# Fitting an antibody to a DUF4115 domain

How do you grip a surface made largely of loops and polar side chains? This site on a DUF4115 domain-containing protein from Chromobacteriaceae mixes glutamines, opposite charges and exposed backbone with scattered hydrophobic residues. An antibody Fv has to cover the greasy spots while giving the polar groups partners to replace water.

Target sequence: MADAASGHIQLNAQQAAWISVIDATGKKLQYGTLEAGSSKELTGTPPFQLKIGNAAQVQLSFNGQPVALTDKIRGTTAKIELK

Starting Fv: VH: EVQLQESGPSLVKPSQTLSLTCSVTGDSITSALWSWIRKFPGNKLEYMGYIIDDGNTYYHPSLKSRISITRDTSKNQYYLQLNSVTTEDTATYYCARGSFHYWGQGTSVTVSS VL: DIVLTQSPATLSVTPGDSVSLSCRASQSVGLWLHWYQQKSHESPRLLIKYANQRVSGIPSRFSGSGSGTDFTLSINSVETEDFGMYFCQQVFILPYTFGGGTKLEIK

Modelled complex:
């Protein structure tokens, strides 16, 4: 069977937030600031490595499911792997 | 496991400052976002704000002129200050970890002359 | 602020009954909604996170459904320990807000 290689990421930024999303192939799907009030949808190959600045103001969903960041904040940043 | 406990006075006079402490065990306060929530008589809950690792805060807009949330990482504690209280600030005050899975037991505060 | 309206305000039931509690949001919150139980003199207990994810240790008779603006907490076969207050909370837009609660009481 074909490998289900894609993952879908949604990011909603309530305030400006610098965000890095790198997929398993090393592609930078997001690398820079999302503006306040903006959202972004990304598709790539899991696992993903995410670094989310201003993480208390950002909401993350993976494959349609909310992912909690609030228990992973160090400084203002959350780092998370999605697989 | 992670435990939170509120402490502070149970009675505060109008116009004074309410000061509460949340003591955290079982986790470092540098590893998450930490919140204050209050429950008024009549079962109305209000999210008051949070503090995160580097000391950055969020405050409910209606409280922004009177609220301060601070921390002491060496004591693994974070604090609520609410200035210029009135009887409308009578409530049970809770501290909670960012995912809201862990709450303190709550501390009842009455504002009365 | 996002207003959450819970209904009914009170449910009077006999143990063994199945019930549904409603939470409606004034604007979409996606799946960013939690459900809590709170008994007298206790802190809130998180039952369901993100609309439909039961928290570890919560009995399987509790389930959550809905998205956007309309959410439901279901309790299949209410047990005597389930009586108390139930609150919804949106965690989508700051300030996070809570519903006014539903009291589940013995008939």
């Amino acid at each position: 069977m074909a490998d289900a290689a894609s993952g879908h990421i949604q990011l909603n930024a309530q305030q400006a937030a610098w965000i890095s999303v790198i997929d398993a192939t090393g592609k930078k799907l997001q690398y820079g600031t999302l503006e306040a009030g903006s959202s972004k949808e990304l598709t790539g190959t899991p696992p993903f490595q995410l670094k989310i600045g201003n993480a208390a103001q950002v909401q993350l969903s993976f494959n349609g499911q909310p992912v909690a960041l609030t228990d992973k904040i160090r400084g203002t940043t959350a780092k998370i792997e999605l697989k | 496991e992670v435990q939170l406990q509120e402490s502070g006075p149970s009675l505060v006079k109008p116009s004074q400052t309410l000061s509460l402490t949340c003591s955290v065990t079982g986790d470092s306060i540098t590893s998450a976002l930490w919140s204050w929530i209050r429950k008024f008589p009549g079962n109305k809950l209000e999210y008051m704000g949070y503090i995160i690792d580097d000391g950055n805060t969020y405050y409910h807009p209606s409280l922004k002129s009177r609220i301060s949330i601070t921390r002491d990482t060496s004591k693994n504690q974070y604090y609520l200050q609410l200035n210029s209280v009135t009887t409308e600030d009578t409530a049970t005050y809770y501290c909670a970890r960012g995912s809201f899975h862990y709450w303190g037991q709550g501390t009842s505060v009455t504002v009365s002359s | 602020d996002i207003v959450l309206t819970q209904s009914p305000a009170t449910l009077s039931v006999t143990p063994g009954d199945s019930v549904s509690l409603s939470c409606r949001a004034s604007q979409s919150v996606g799946l960013w909604l939690h459900w809590y139980q709170q008994k007298s003199h206790e802190s809130p207990r998180l039952l369901i996170k993100y609309a439909n994810q039961r928290v570890s240790g919560i009995p399987s008779r509790f389930s959550g459904s809905g998205s956007g603006t309309d959410f439901t907490l279901s309790i299949n076969s209410v047990e005597t320990e389930d009586f108390g207050m139930y609150f919804c909370q949106q965690v989508f837009i700051l300030p996070y807000t809570f519903g006014g609660g539903t009291k589940l009481e013995i008939k």

All structures and binding outcomes here are computed, with no experiment behind them. Numbering runs sequentially along each chain, and antibody residues are labelled heavy or light. Each trial mutates the baseline, the best design so far, and is compared with it.

1. What happens to binding with light F92W? Prediction: it probably improves. The phenylalanine rests against target Q59, with backbone hydrogen bonds to target Q14 and Q59. Tryptophan keeps these and also reaches target N12, so its broader ring plausibly helps by covering more surface. This becomes the baseline.

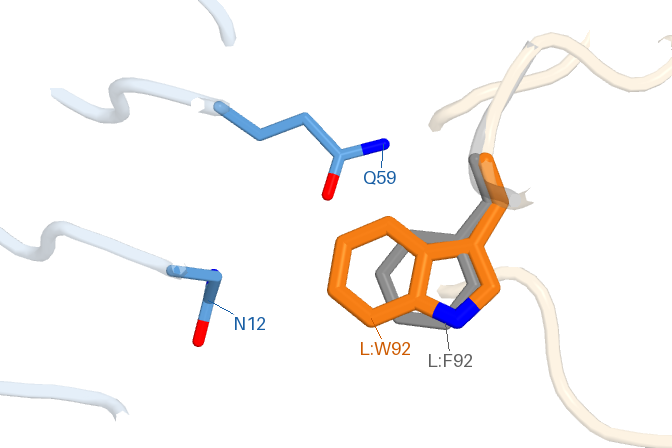
Light F92W beside target N12 and Q59, with the old side chain gray, the new one orange and target residues blue. Dashes in these pictures mark polar contacts in a single prediction; the text goes by what most predictions agree on, which may be fewer bonds.

2. Are heavy S31E and A32G likely to hurt the interaction? Prediction: no, they should help. In CDR-H1, a serine that only skims the target becomes a glutamate forming a salt bridge with target R74. Glycine gives up alanine's contact with target D71 but keeps the backbone hydrogen bond to target I73. The charge pair is an appealing explanation, though neither mutation is tested alone. Both carry forward.

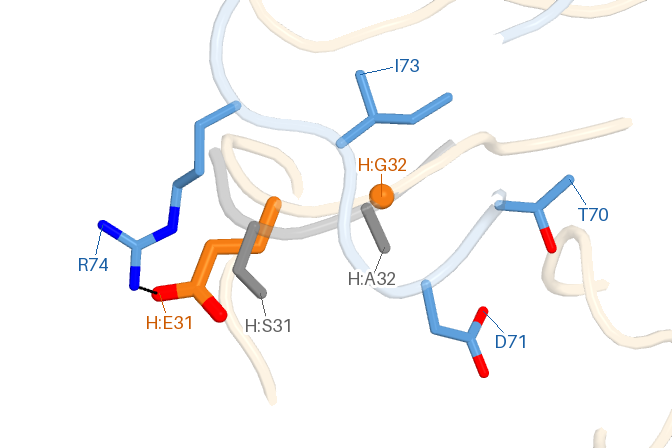
Heavy S31E and A32G with target T70, D71, I73 and R74.

3. Is binding worse or better with heavy E31Y and light Y50M? Prediction: much worse. No reliable complex emerges, so new contacts are unknown. The mutations remove the charge paired with target R74 and the ring lying against target P66 and A68, and either loss could matter. The baseline stands.

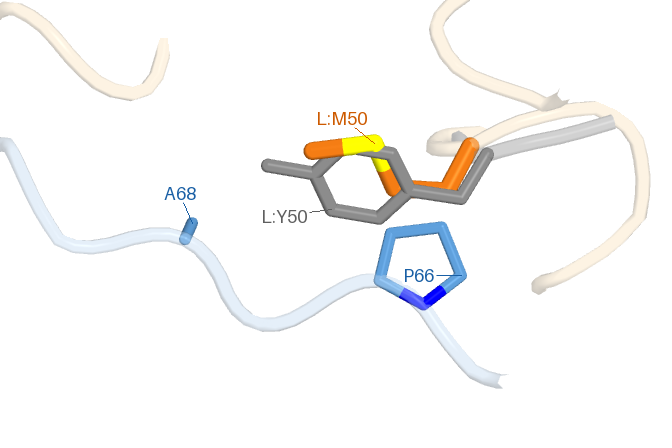
Light Y50M with target P66 and A68.

4. What do light Q53E and I93L do to binding? Prediction: it probably strengthens. Light position 53 stays at the fringe of target Q65 and P66. In CDR-L3, leucine settles against target Q14, which isoleucine only grazes. Branching farther from the backbone may fit better here, but the glutamate could contribute too. Both join the baseline.

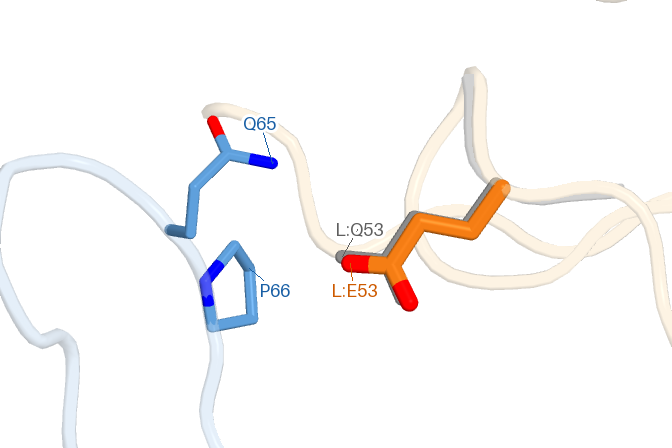
Light Q53E with target Q65 and P66.

5. Would heavy G98T and light L94V harm binding? Prediction: yes, severely. Threonine adds contact with target T70, while the shorter valine keeps a backbone hydrogen bond to target Q14 but loses leucine's packing there. Heavy L33 also loses its backbone bond to target T70, and heavy I52 and light Y50 lose contact with target I73 and A68, respectively. The interface seems to shift, and both mutations are dropped.

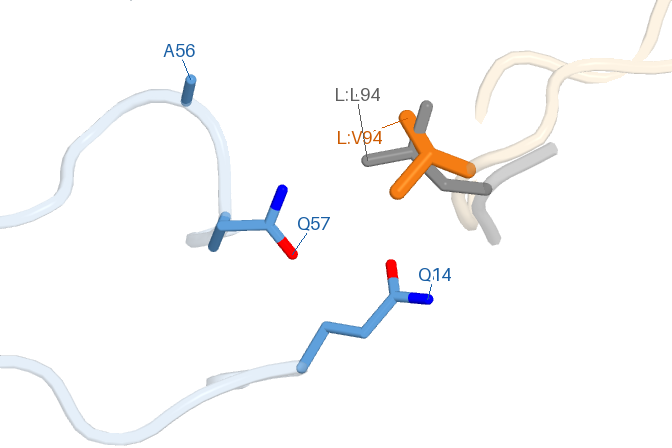
Light L94V with target Q14, A56 and Q57.

6. Is binding worse or better with heavy I52D and S99Y? Prediction: far worse. The complex cannot be modelled with confidence. Aspartate puts charge where isoleucine meets target I73 and T76, and tyrosine replaces a small serine hydrogen-bonded to target D71. Buried charge and crowding are both possible causes. Neither mutation stays.

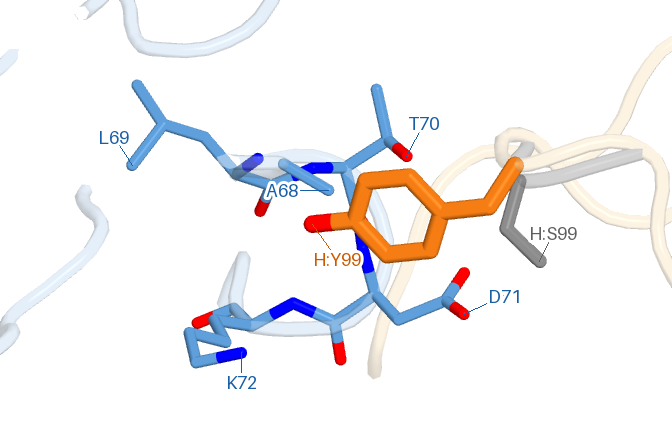
Heavy S99Y, laid onto the baseline pose, with target A68, L69, T70, D71 and K72.

7. How does binding respond to heavy G32T and light L93V? Prediction: it probably falls sharply. Threonine touches target D71, and valine still meets target Q14. Light W92 gains a backbone bond to that glutamine, but heavy R97 loses its packing against target D71, heavy L33 its backbone bond to target T70, and heavy I52 its contact with target I73. The threonine may displace its neighbors. The baseline holds.

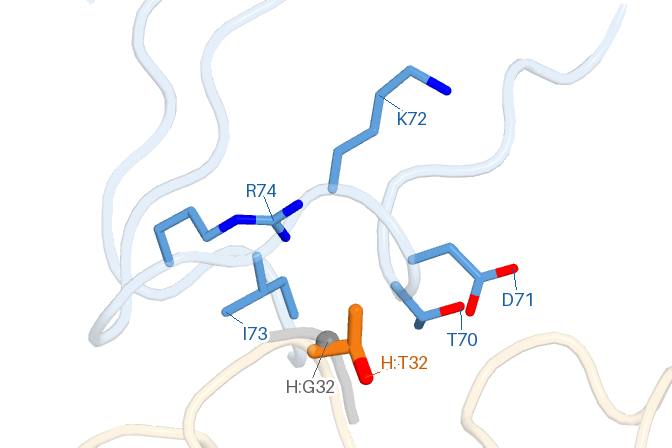
Heavy G32T with target T70, D71, K72, I73 and R74.

8. Are heavy G32R and light L93H likely to weaken binding? Prediction: yes, they likely do. Arginine lies against target D71 and hydrogen-bonds to its backbone, while histidine keeps the contact with target Q14. Again heavy R97 loses its packing against target D71, suggesting competition for that space. Size alone cannot explain things, since this pair suffers less than the previous one. It too is discarded.

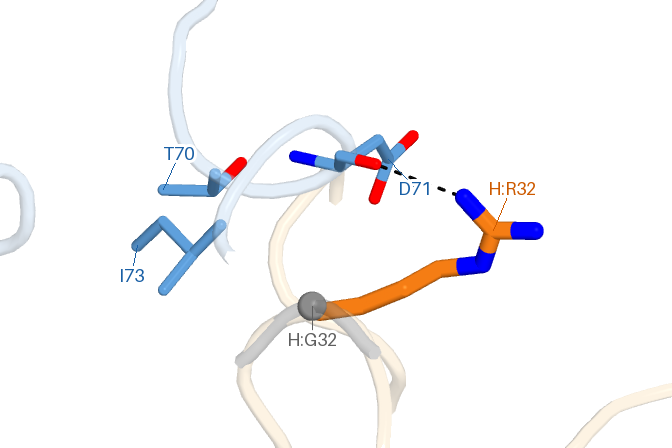
Heavy G32R with target T70, D71 and I73.

9. Is binding worse or better with heavy G98N? Prediction: much worse. This CDR-H3 glycine just brushes target T70 and D71, whereas asparagine presses against T70, and light W92 gains a backbone bond to target Q14. Those gains do not explain the outcome. The loop may need glycine's tiny size or backbone freedom, and the baseline keeps it.

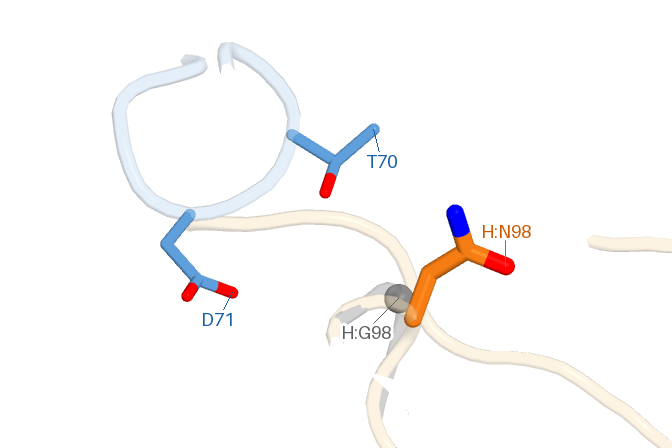
Heavy G98N with target T70 and D71.

10. What happens with heavy E31W and light V91H? Prediction: binding probably deteriorates greatly. Tryptophan covers target D71 and R74 but cannot form the salt bridge, and heavy R97 loses its packing against target D71. Histidine, like valine, makes only glancing contact. Ring contact may be a poor substitute for charge pairing, though the histidine could share the blame. Both are left behind.

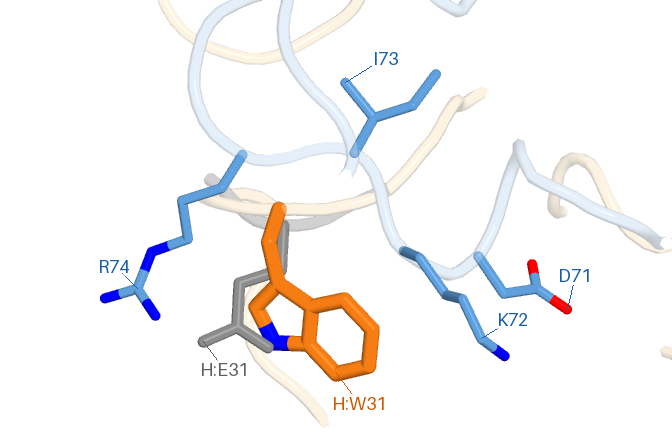
Heavy E31W with target D71, K72, I73 and R74.

11. Should light V91F and L94F be expected to hurt? Prediction: yes, badly. No dependable binding arrangement is found. The valine sits near target Q59 and the leucine against target Q14, so rings at both positions may overfill CDR-L3. The baseline is unchanged.

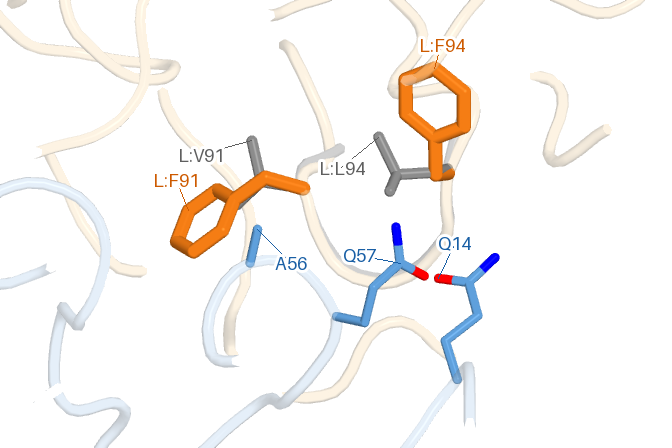
Light V91F and L94F, laid onto the baseline pose, with target Q14, A56 and Q57.

12. Is binding worse or better with light V91Y and L94V? Prediction: far worse. Again the placement is too uncertain to read contacts. Every ring tried at light position 91 accompanies a large predicted loss, but so does every replacement of light L94, leaving the cause unresolved. Neither mutation is kept.

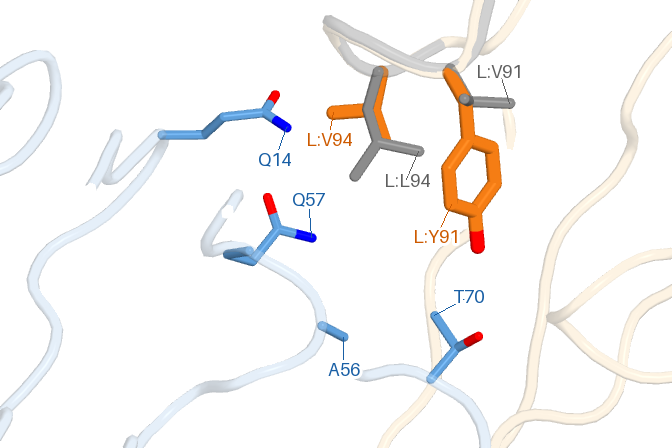
Light V91Y and L94V with target Q14, A56, Q57 and T70.

13. What becomes of binding with heavy G98Q and light W92Q? Prediction: it probably drops steeply. The heavy glutamine contacts target T70. The light one makes backbone bonds to target Q14 and Q59 but lacks tryptophan's coverage of target N12 and Q59. Heavy I52 also slips off target I73. Both mutations undo features favored in single-mutation trials, and the baseline remains.

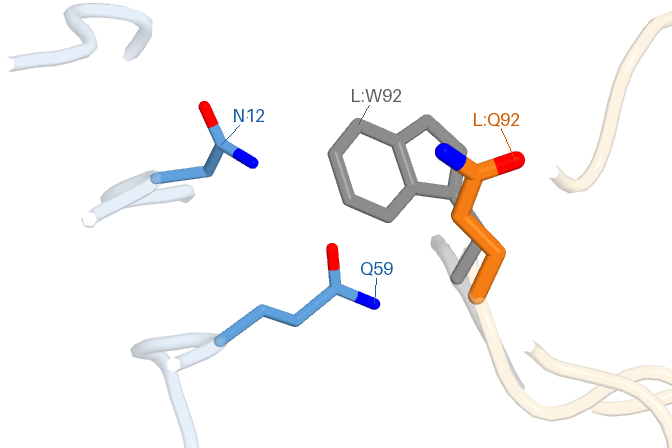
Light W92Q with target N12 and Q59.

14. Will heavy E31S and D53Y damage the interaction? Prediction: yes, probably a great deal. Serine touches target R74 without a salt bridge, tyrosine takes over aspartate's contact with target G75, and heavy I52 loses target I73. Removing these acids may weaken attraction to the arginine's loop. Both mutations are set aside.

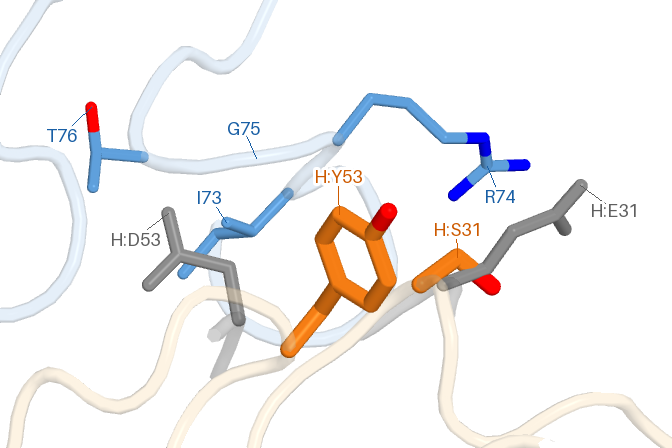
Heavy E31S and D53Y with target I73, R74, G75 and T76.

15. Is binding worse or better with heavy Y50F and light W32T? Prediction: much worse. No trustworthy complex results. Phenylalanine lacks the hydroxyl that bonds to target Q57, and threonine is probably too small to span target Q59, L60 and P66 as tryptophan does. Their effects cannot be separated, and the baseline stays.

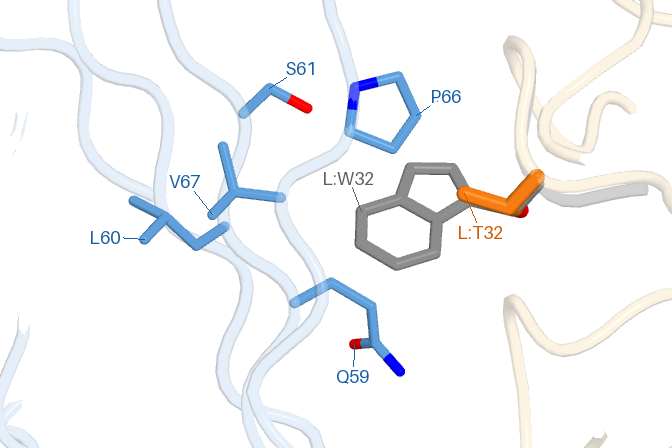
Light W32T, laid onto the baseline pose, with target Q59, L60, S61, P66 and V67.

16. What happens to binding with heavy I52L and N56T? Prediction: it probably improves. In CDR-H2, leucine keeps target I73 and T76 and adds target A56. Threonine nestles against target T76, which asparagine scarcely reaches. Together they seem to fill this partly hydrophobic patch better, although heavy D53 loses its packing against target G75. Both carry forward.

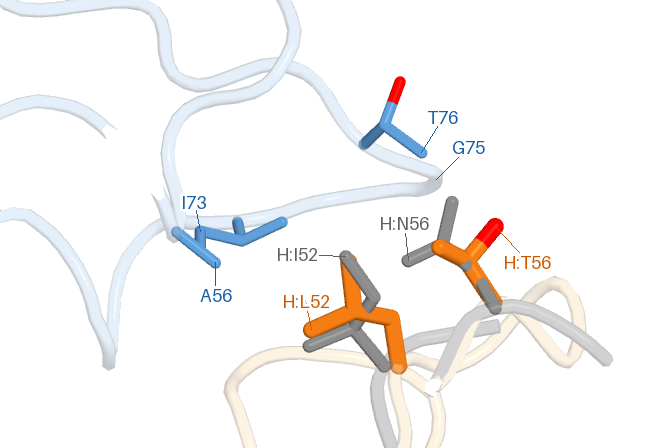
Heavy I52L and N56T with target A56, I73, G75 and T76.

The best design comes from trial 16 and is predicted to bind far better than the start, with a confidently modelled interface. It carries heavy S31E, A32G, I52L and N56T, plus light Q53E, F92W and I93L.

Final Fv: VH: EVQLQESGPSLVKPSQTLSLTCSVTGDSITEGLWSWIRKFPGNKLEYMGYILDDGTTYYHPSLKSRISITRDTSKNQYYLQLNSVTTEDTATYYCARGSFHYWGQGTSVTVSS VL: DIVLTQSPATLSVTPGDSVSLSCRASQSVGLWLHWYQQKSHESPRLLIKYANERVSGIPSRFSGSGSGTDFTLSINSVETEDFGMYFCQQVWLLPYTFGGGTKLEIK

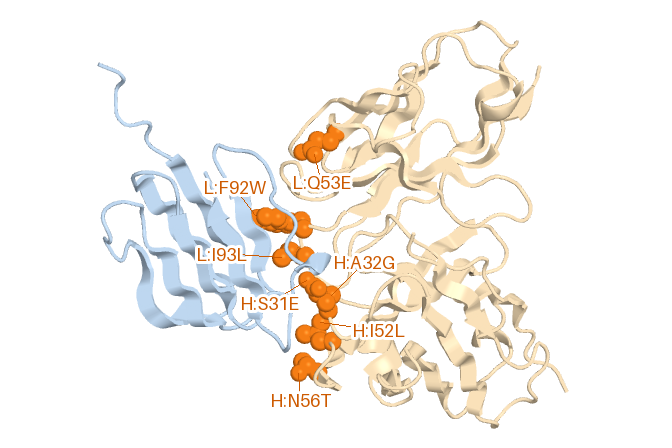
The final complex, with the target pale blue, the antibody pale orange and side chains that differ from the start as orange spheres.

## What this target wants

On the heavy chain, the predictions favor complementary charges: E31 for target R74, and R97, supported by a small polar S99, for target D71. Heavy L33, L52 and T56 supply modest nonpolar surfaces across target A56, T70, I73 and T76. Heavy Y50 hydrogen-bonds to target Q57, and heavy D53 to the backbone of target G75.

On the light chain, they favor broad aromatics: W92 over target N12 and Q59, W32 across target Q59, L60 and P66, and Y50 against target P66 and A68. Leucines at light positions 93 and 94 sit beside target Q14.

The predictions argue against replacing heavy G98 and, less certainly because those mutations come in pairs, against enlarging heavy G32, removing the charge at heavy position 31, adding charge at heavy position 52 or putting rings at light position 91. Near target T70 and D71, they favor leaving room over adding contact.